# Nanobody variants against a NIPSNAP family protein

The target is a NIPSNAP family protein from Chloroflexota: MIYEMRTYETMPGKLQKLNDRFEHVTLGYFDKYNIRTVGFWTEDVGTNNRLVYLLEFDNLAQRDEAWAKFRADEDRIKAFDESEKDGPLVAKIYNTILKPTSYSQLK

The starting nanobody, numbered sequentially along the chain as shown: EVQLVESGGGVVQPGRSLRLSCAASGFSISYFSMHWVRQAPGKGLEWIGNIKIDGSTNYNPSLKSLVTISRDDSTNTLYLQMNSLRAEDTAIYYCARILSAHRPGLKPTPGNYWGKGTLVTVSS

Folding the sequences together gives this model.
Amino acid sequence: MIYEMRTYETMPGKLQKLNDRFEHVTLGYFDKYNIRTVGFWTEDVGTNNRLVYLLEFDNLAQRDEAWAKFRADEDRIKAFDESEKDGPLVAKIYNTILKPTSYSQLK
Amino acid sequence: EVQLVESGGGVVQPGRSLRLSCAASGFSISYFSMHWVRQAPGKGLEWIGNIKIDGSTNYNPSLKSLVTISRDDSTNTLYLQMNSLRAEDTAIYYCARILSAHRPGLKPTPGNYWGKGTLVTVSS
């Protein structure tokens, strides 16, 4: 298994709307394209505008195919455009592809 | 707030049909795969089937000929049609929004949403 850690830094005041979009829209498209979720977090101590989440893929090929289909889905694009009619939600995305260590419980 | 409310359960005679409803609020079912799951008395959870975003369905092979899952996006409602009911179909029936997760399964997990269930009793 490989893992992808993503940190979204939101535009000012947009963290709740980003969380709402994940909960009500994005997670459905993750399921559609077999983008498996491990967990979602905000920073209780840290910044007030970040969402951190961890994904699981079989390998880089499955990861690349899943994201390509997710990005190209016209209904998803339309729903995301609607969610951003009052401006973008996300300022920056930090992304790291991770391999488990031999002692990790996630492998 | 995400809510799922099942209805349509009750006492029915063997051999009859029953249609269960699941009213969803707080999200659109058109964005998610939706599932039916049941729990017979003293038993674990049994997956019945799902309906995917594209409208395609998958069923538990042991139940495939007896059940049909459908949805109405305009009313945000999921349906389970059950035919030729038997005493062994007595169970609490749940609708659920279950996501692809690191540890997928029928167990209630944080981030998945389940209704409270509706009881179906098949009794002569």

Every structure here is predicted, and every binding outcome is computed from those structures rather than measured.

## Candidate 1: p.Tyr113Ser

Q: How does p.Tyr113Ser, in the binder's CDR3, compare with the starting sequence?

A: It ranks worse. Tyr113 hydrogen-bonds to target Glu23, whereas the serine variant cannot be placed reliably on the target. Serine keeps a hydroxyl but is probably too short to reach.

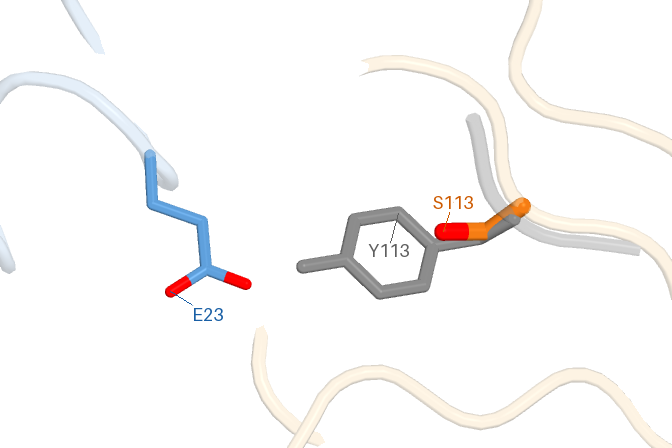
Binder p.Tyr113Ser beside target Glu23, with the old side chain gray, the new one orange and the target blue. Here and below, any dashes link polar atoms that lie close in one sampled model; a bond that most other predictions lack is treated as absent in the text.

## Candidate 2: p.Ser100Tyr

Q: What does p.Ser100Tyr do in CDR3?

A: This replacement is expected to help, and the candidate becomes the parent sequence. Position 100 loses its side-chain hydrogen bond to target Asp31 but keeps the backbone one. Tyrosine adds packing against target Phe30, Asp31, Ile35 and Arg36, the likely source of the gain, and a hydrogen bond to the Ile35 backbone.

Elsewhere, binder Ile53 gains contact with target Tyr29, binder Arg103 meets the like-charged target Arg36, and binder Ser33 loses its hydrogen bond to target Asp31.

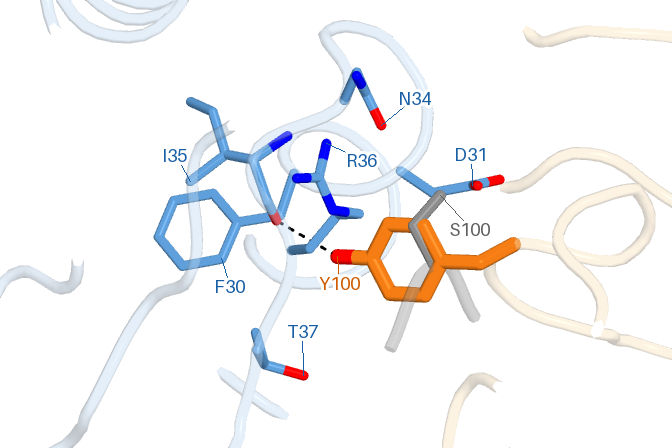
Binder p.Ser100Tyr with target Phe30, Asp31, Ile35 and Arg36.

## Candidate 3: p.Leu99Val

Q: How does p.Leu99Val in CDR3 fare?

A: It ranks far worse. Leu99 rests against target Leu27 and Asp31; with valine, the predicted complex is uncertain. Both are hydrophobic, so leucine's reach and shape probably matter.

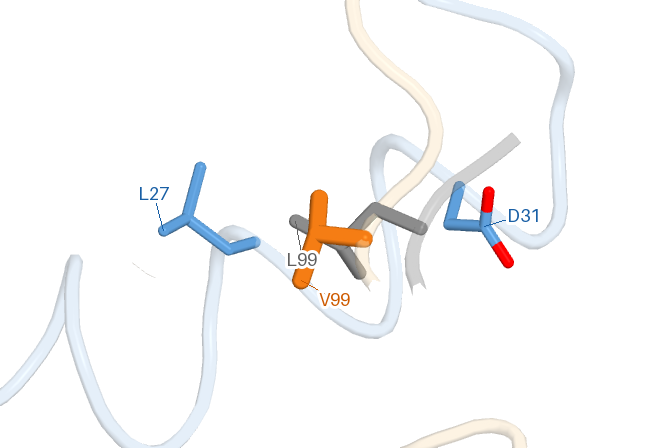
Binder p.Leu99Val near target Leu27 and Asp31.

## Candidate 4: p.Phe32Leu

Q: What follows from p.Phe32Leu in CDR1?

A: The change is computed to be strongly unfavorable. Phe32 lies across His24, Leu27 and Gly28 of a target helix, and leucine yields no dependable model. A flat ring may suit the surface left open by glycine's lack of a side chain.

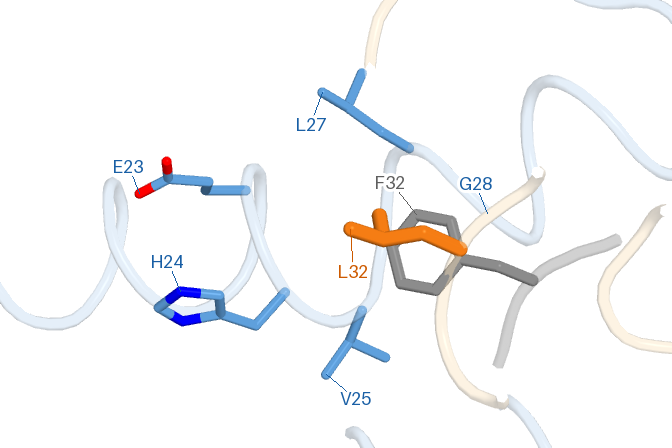
Binder p.Phe32Leu with target His24, Leu27 and Gly28.

## Candidate 5: p.Arg97Asn

Q: Where does p.Arg97Asn in CDR3 rank?

A: Far below the parent sequence. Arg97 donates a hydrogen bond to the backbone of target Glu23. The asparagine variant has no reliable placement, perhaps because its shorter side chain cannot span that distance.

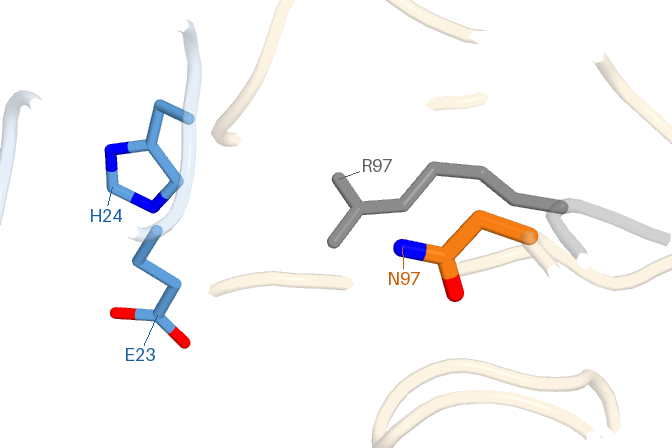
Binder p.Arg97Asn near target Glu23 and His24.

## Candidate 6: p.Gly111Phe

Q: What is the effect of p.Gly111Phe in CDR3?

A: It is expected to hurt badly. Gly111 has no consistent target contact, and the variant's complex is uncertain, so contacts do not explain the result. The loop may need glycine's small size or flexibility.

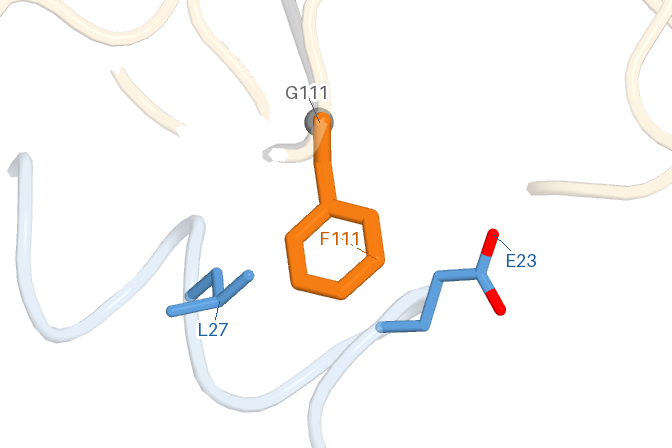
Binder p.Gly111Phe with target Glu23 and Leu27.

## Candidate 7: p.Ser33Glu

Q: How does p.Ser33Glu in CDR1 compare?

A: The ranking is essentially unchanged, and the parent sequence stays. Ser33 only grazes target Asp31, while glutamate brings a like charge near it. Any repulsion appears small or offset.

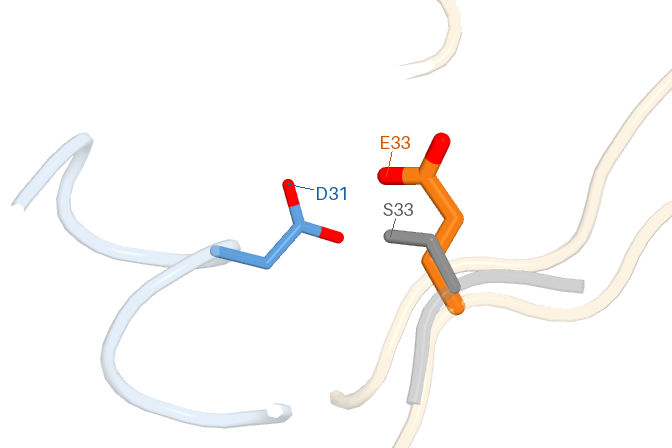
Binder p.Ser33Glu beside target Asp31.

## Candidate 8: p.Phe32Asn

Q: What happens with p.Phe32Asn in CDR1?

A: This candidate ranks far worse. Phe32 covers target His24, Leu27 and Gly28, but asparagine gives no trustworthy arrangement. Like leucine, it presumably cannot supply the ring's broad packing face.

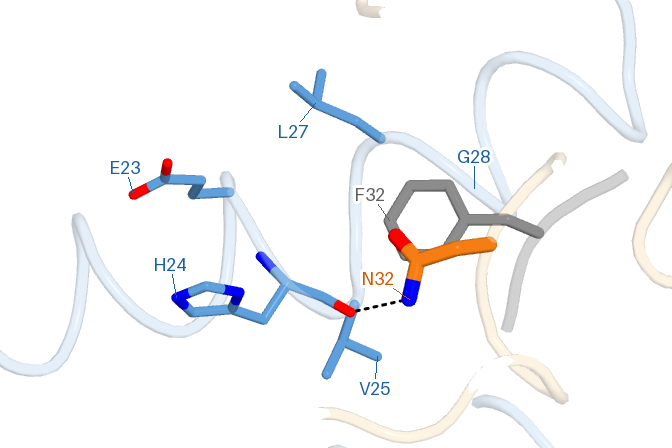
Binder p.Phe32Asn with target His24, Leu27 and Gly28.

## Candidate 9: p.Arg97Glu and p.Leu106Phe

Q: How do p.Arg97Glu and p.Leu106Phe, both in CDR3, fare together?

A: The pair is computed to be highly unfavorable, and its position on the target is uncertain. Glutamate cannot donate arginine's hydrogen bond to the backbone of target Glu23 and might repel that acidic residue. Binder Leu106 has no regular target contact, but neither replacement is tested alone, so either could contribute.

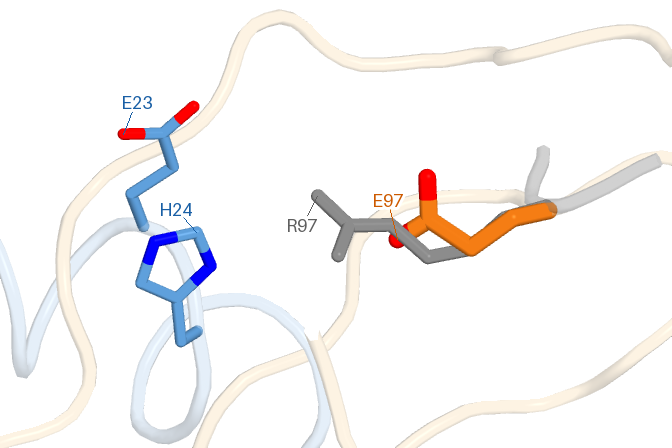
Binder p.Arg97Glu, overlaid on the parent's pose, near target Glu23 and His24.

## Candidate 10: p.Ile53Gln

Q: What does p.Ile53Gln do in CDR2?

A: It ranks far better and joins Tyr100 in the parent sequence. Isoleucine packs against target Gly28, Tyr29 and Lys32. Glutamine keeps the Lys32 contact, gives up Tyr29 and hydrogen-bonds to the Gly28 backbone. The gain plausibly comes from offering a polar partner to an accessible part of the helix backbone.

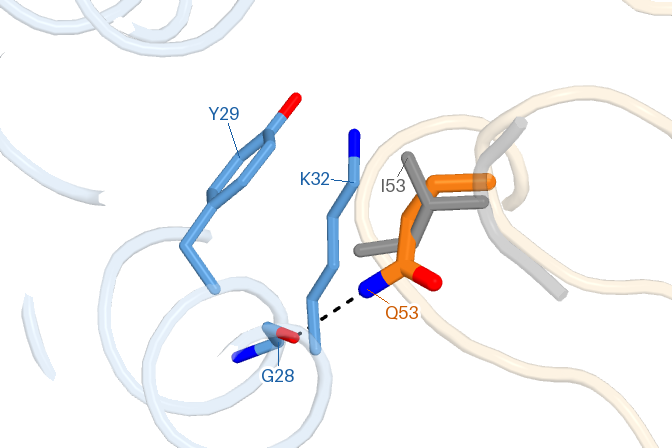
Binder p.Ile53Gln with target Gly28, Tyr29 and Lys32.

## Candidate 11: p.Leu99Asn

Q: What follows from p.Leu99Asn in CDR3?

A: It is expected to hurt greatly. Leucine's packing against target Leu27 and Asp31 gives way to glancing contact with these and Thr37. Although binder Ala101 gains contact with target Arg36, binder Tyr100 loses its packing against target Phe30 and Asp31 and its hydrogen bond to Ile35. Leucine may therefore also hold its neighbor in place.

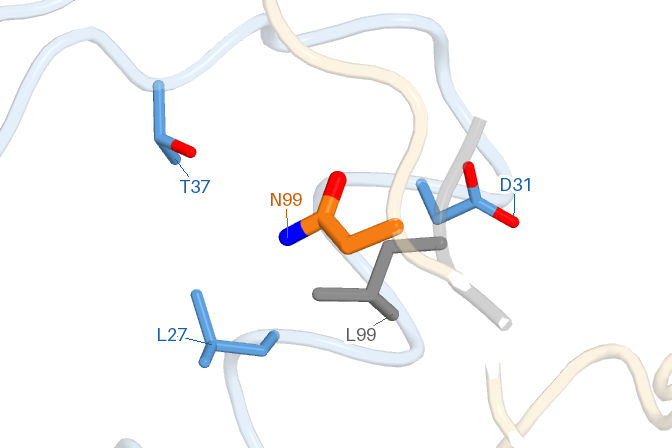
Binder p.Leu99Asn near target Leu27, Asp31 and Thr37.

## Candidate 12: p.Gly26Arg

Q: Where does p.Gly26Arg in CDR1 rank?

A: About level with the parent sequence, which is retained. Glycine and arginine each merely brush target His24, so the long side chain apparently finds no useful partner.

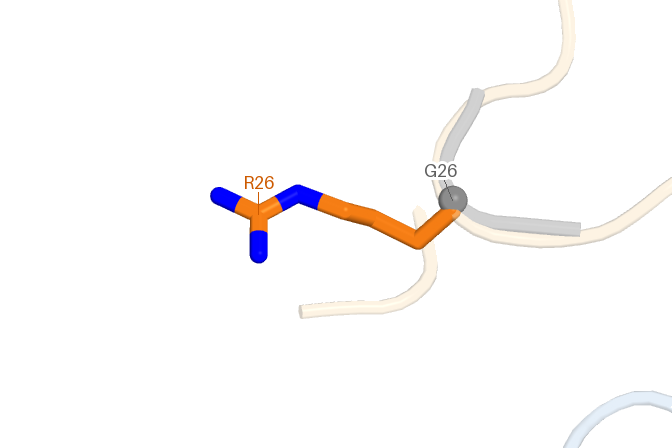
Binder p.Gly26Arg, with no target residue close enough to draw.

## Candidate 13: p.Tyr100Lys

Q: How does p.Tyr100Lys in CDR3 compare?

A: It is computed to be unfavorable. Lysine keeps the backbone hydrogen bond to target Asp31 but loses the ring's packing and the bond to target Ile35. Binder Arg103 no longer sits close to the like-charged target Arg36, but that seemingly does not compensate.

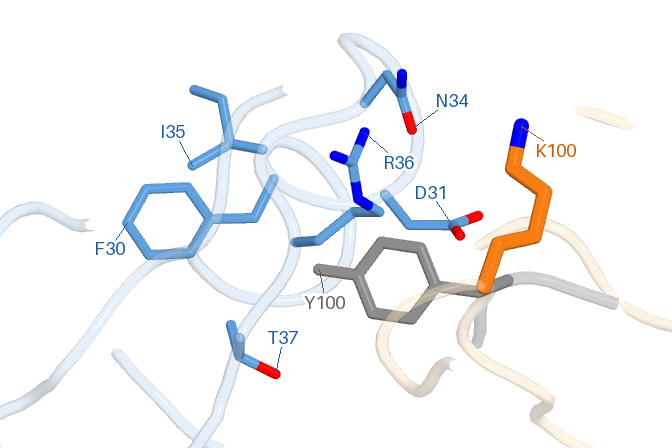
Binder p.Tyr100Lys with target Phe30, Asp31, Ile35 and Arg36.

## Candidate 14: p.Tyr31Gln

Q: What is the effect of p.Tyr31Gln in CDR1?

A: The candidate ranks far worse. Tyr31 sits against target Val25, Tyr29 and Ala79, while glutamine leaves the complex in doubt. A flexible amide is probably a poor match for this largely hydrophobic patch.

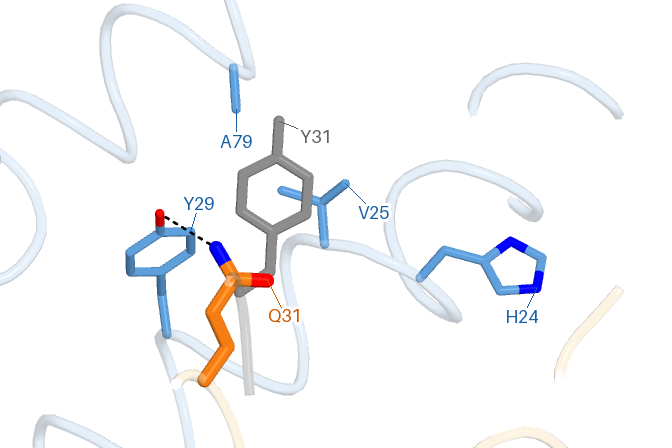
Binder p.Tyr31Gln near target Val25, Tyr29 and Ala79.

## Candidate 15: p.Tyr31Pro

Q: What happens with p.Tyr31Pro at the same position?

A: Proline is expected to hurt severely, and no reliable model emerges. Its compact ring is unlikely to cover target Val25, Tyr29 and Ala79 as tyrosine does, and it may also distort CDR1.

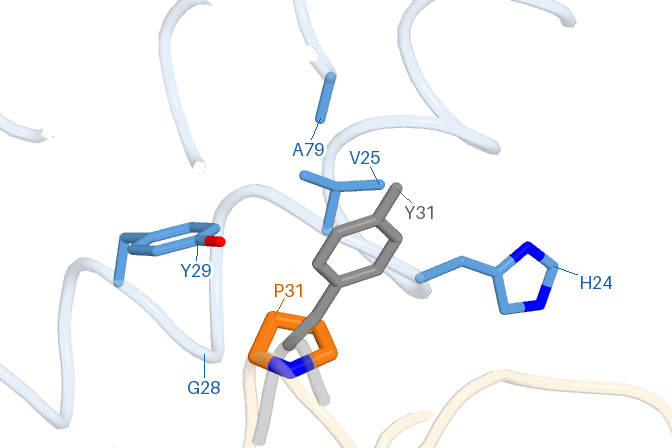
Binder p.Tyr31Pro with target Val25, Tyr29 and Ala79.

## Candidate 16: p.Gly26Ser and p.Tyr100Phe

Q: How do p.Gly26Ser in CDR1 and p.Tyr100Phe in CDR3 fare together?

A: They rank better, and both enter the parent sequence. Ser26 makes a backbone hydrogen bond to target His24, which glycine only skims in the preceding parent. Phe100 loses the hydroxyl's bond to target Ile35, yet still packs against Phe30, Asp31, Ile35 and Arg36 and adds Asn34. The hydroxyl seems dispensable, though neither replacement can be credited alone.

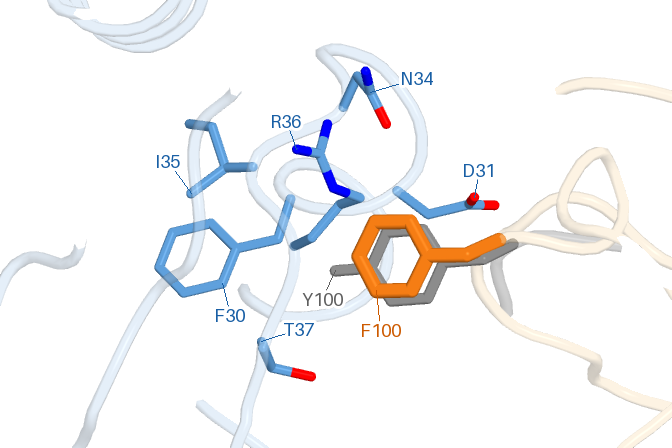
Binder p.Tyr100Phe with target Phe30, Asp31, Asn34, Ile35 and Arg36.

## Candidate 17: p.Phe100Thr

Q: What does p.Phe100Thr do in CDR3?

A: Threonine is computed to be unfavorable. Of phenylalanine's contacts, only the backbone hydrogen bond to target Asp31 survives. The small side chain probably cannot bridge from the target helix to the strand at Arg36.

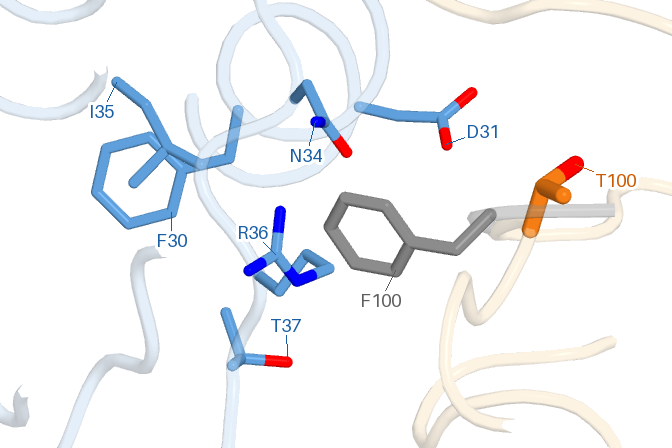
Binder p.Phe100Thr near target Phe30, Asp31, Ile35 and Arg36.

## Candidate 18: p.Tyr31Trp and p.Leu99Asp

Q: What follows from combining p.Tyr31Trp in CDR1 with p.Leu99Asp in CDR3?

A: The combination ranks far worse and cannot be placed with confidence. Tryptophan may be too bulky for tyrosine's site on target Val25, Tyr29 and Ala79. Aspartate puts a negative charge where leucine meets target Leu27 and the acidic Asp31. The two effects cannot be separated.

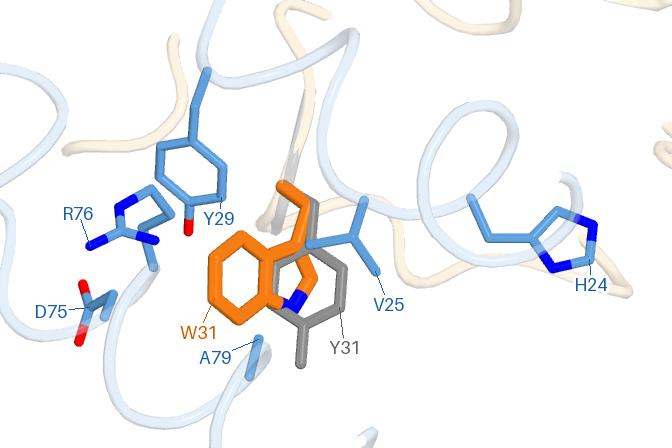
Binder p.Tyr31Trp, overlaid on the parent's pose, near target Val25, Tyr29 and Ala79.

## Candidate 19: p.Phe100Ser

Q: Where does p.Phe100Ser, which restores the starting residue in CDR3, rank?

A: It ranks worse. Serine retains the backbone hydrogen bond to target Asp31 but none of phenylalanine's packing, again suggesting that the ring matters.

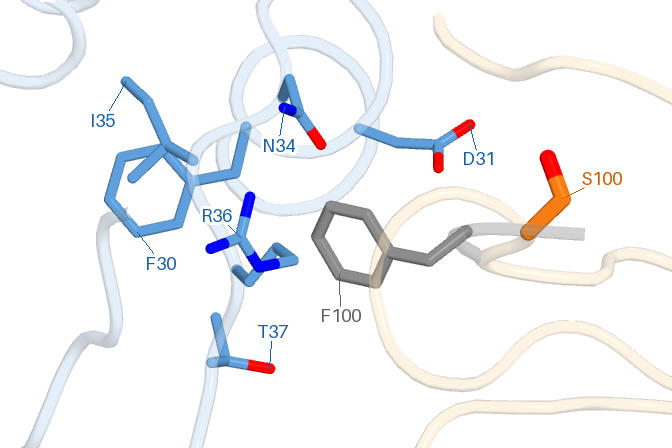
Binder p.Phe100Ser with target Phe30, Asp31, Ile35 and Arg36.

## The design with p.Gly26Ser, p.Ile53Gln and p.Ser100Phe

Candidate 16 is the best overall. It ranks far better than the start and has a confidently predicted interface.

Its sequence: EVQLVESGGGVVQPGRSLRLSCAASSFSISYFSMHWVRQAPGKGLEWIGNIKQDGSTNYNPSLKSLVTISRDDSTNTLYLQMNSLRAEDTAIYYCARILFAHRPGLKPTPGNYWGKGTLVTVSS

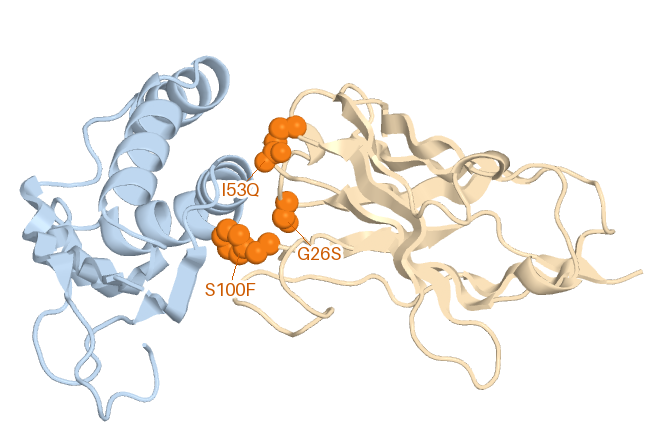
The final complex, with the target pale blue, the binder pale orange and the side chains of p.Gly26Ser, p.Ile53Gln and p.Ser100Phe as orange spheres.

## What this target wants from a binder

The predictions favor aromatic and hydrophobic packing along the target's helical stretch from Glu23 to Lys32. Binder Tyr31 covers target Val25, Tyr29 and Ala79, binder Phe32 lies over target His24, Val25, Leu27 and Gly28, and binder Leu99 meets target Leu27 and Asp31. At binder position 100, phenylalanine or tyrosine extends the packing to the adjoining loop and strand.

They also favor polar side chains long enough to reach their hydrogen-bond partners: binder Gln53 for the backbone of target Gly28, and binder Arg97 and Tyr113 for target Glu23. Binder positions 26 and 33 appear more tolerant.

The computed rankings argue against removing the binder's aromatic rings at 31, 32, 100 or 113, shortening Arg97, making Leu99 smaller or polar, and putting a bulky residue in place of Gly111.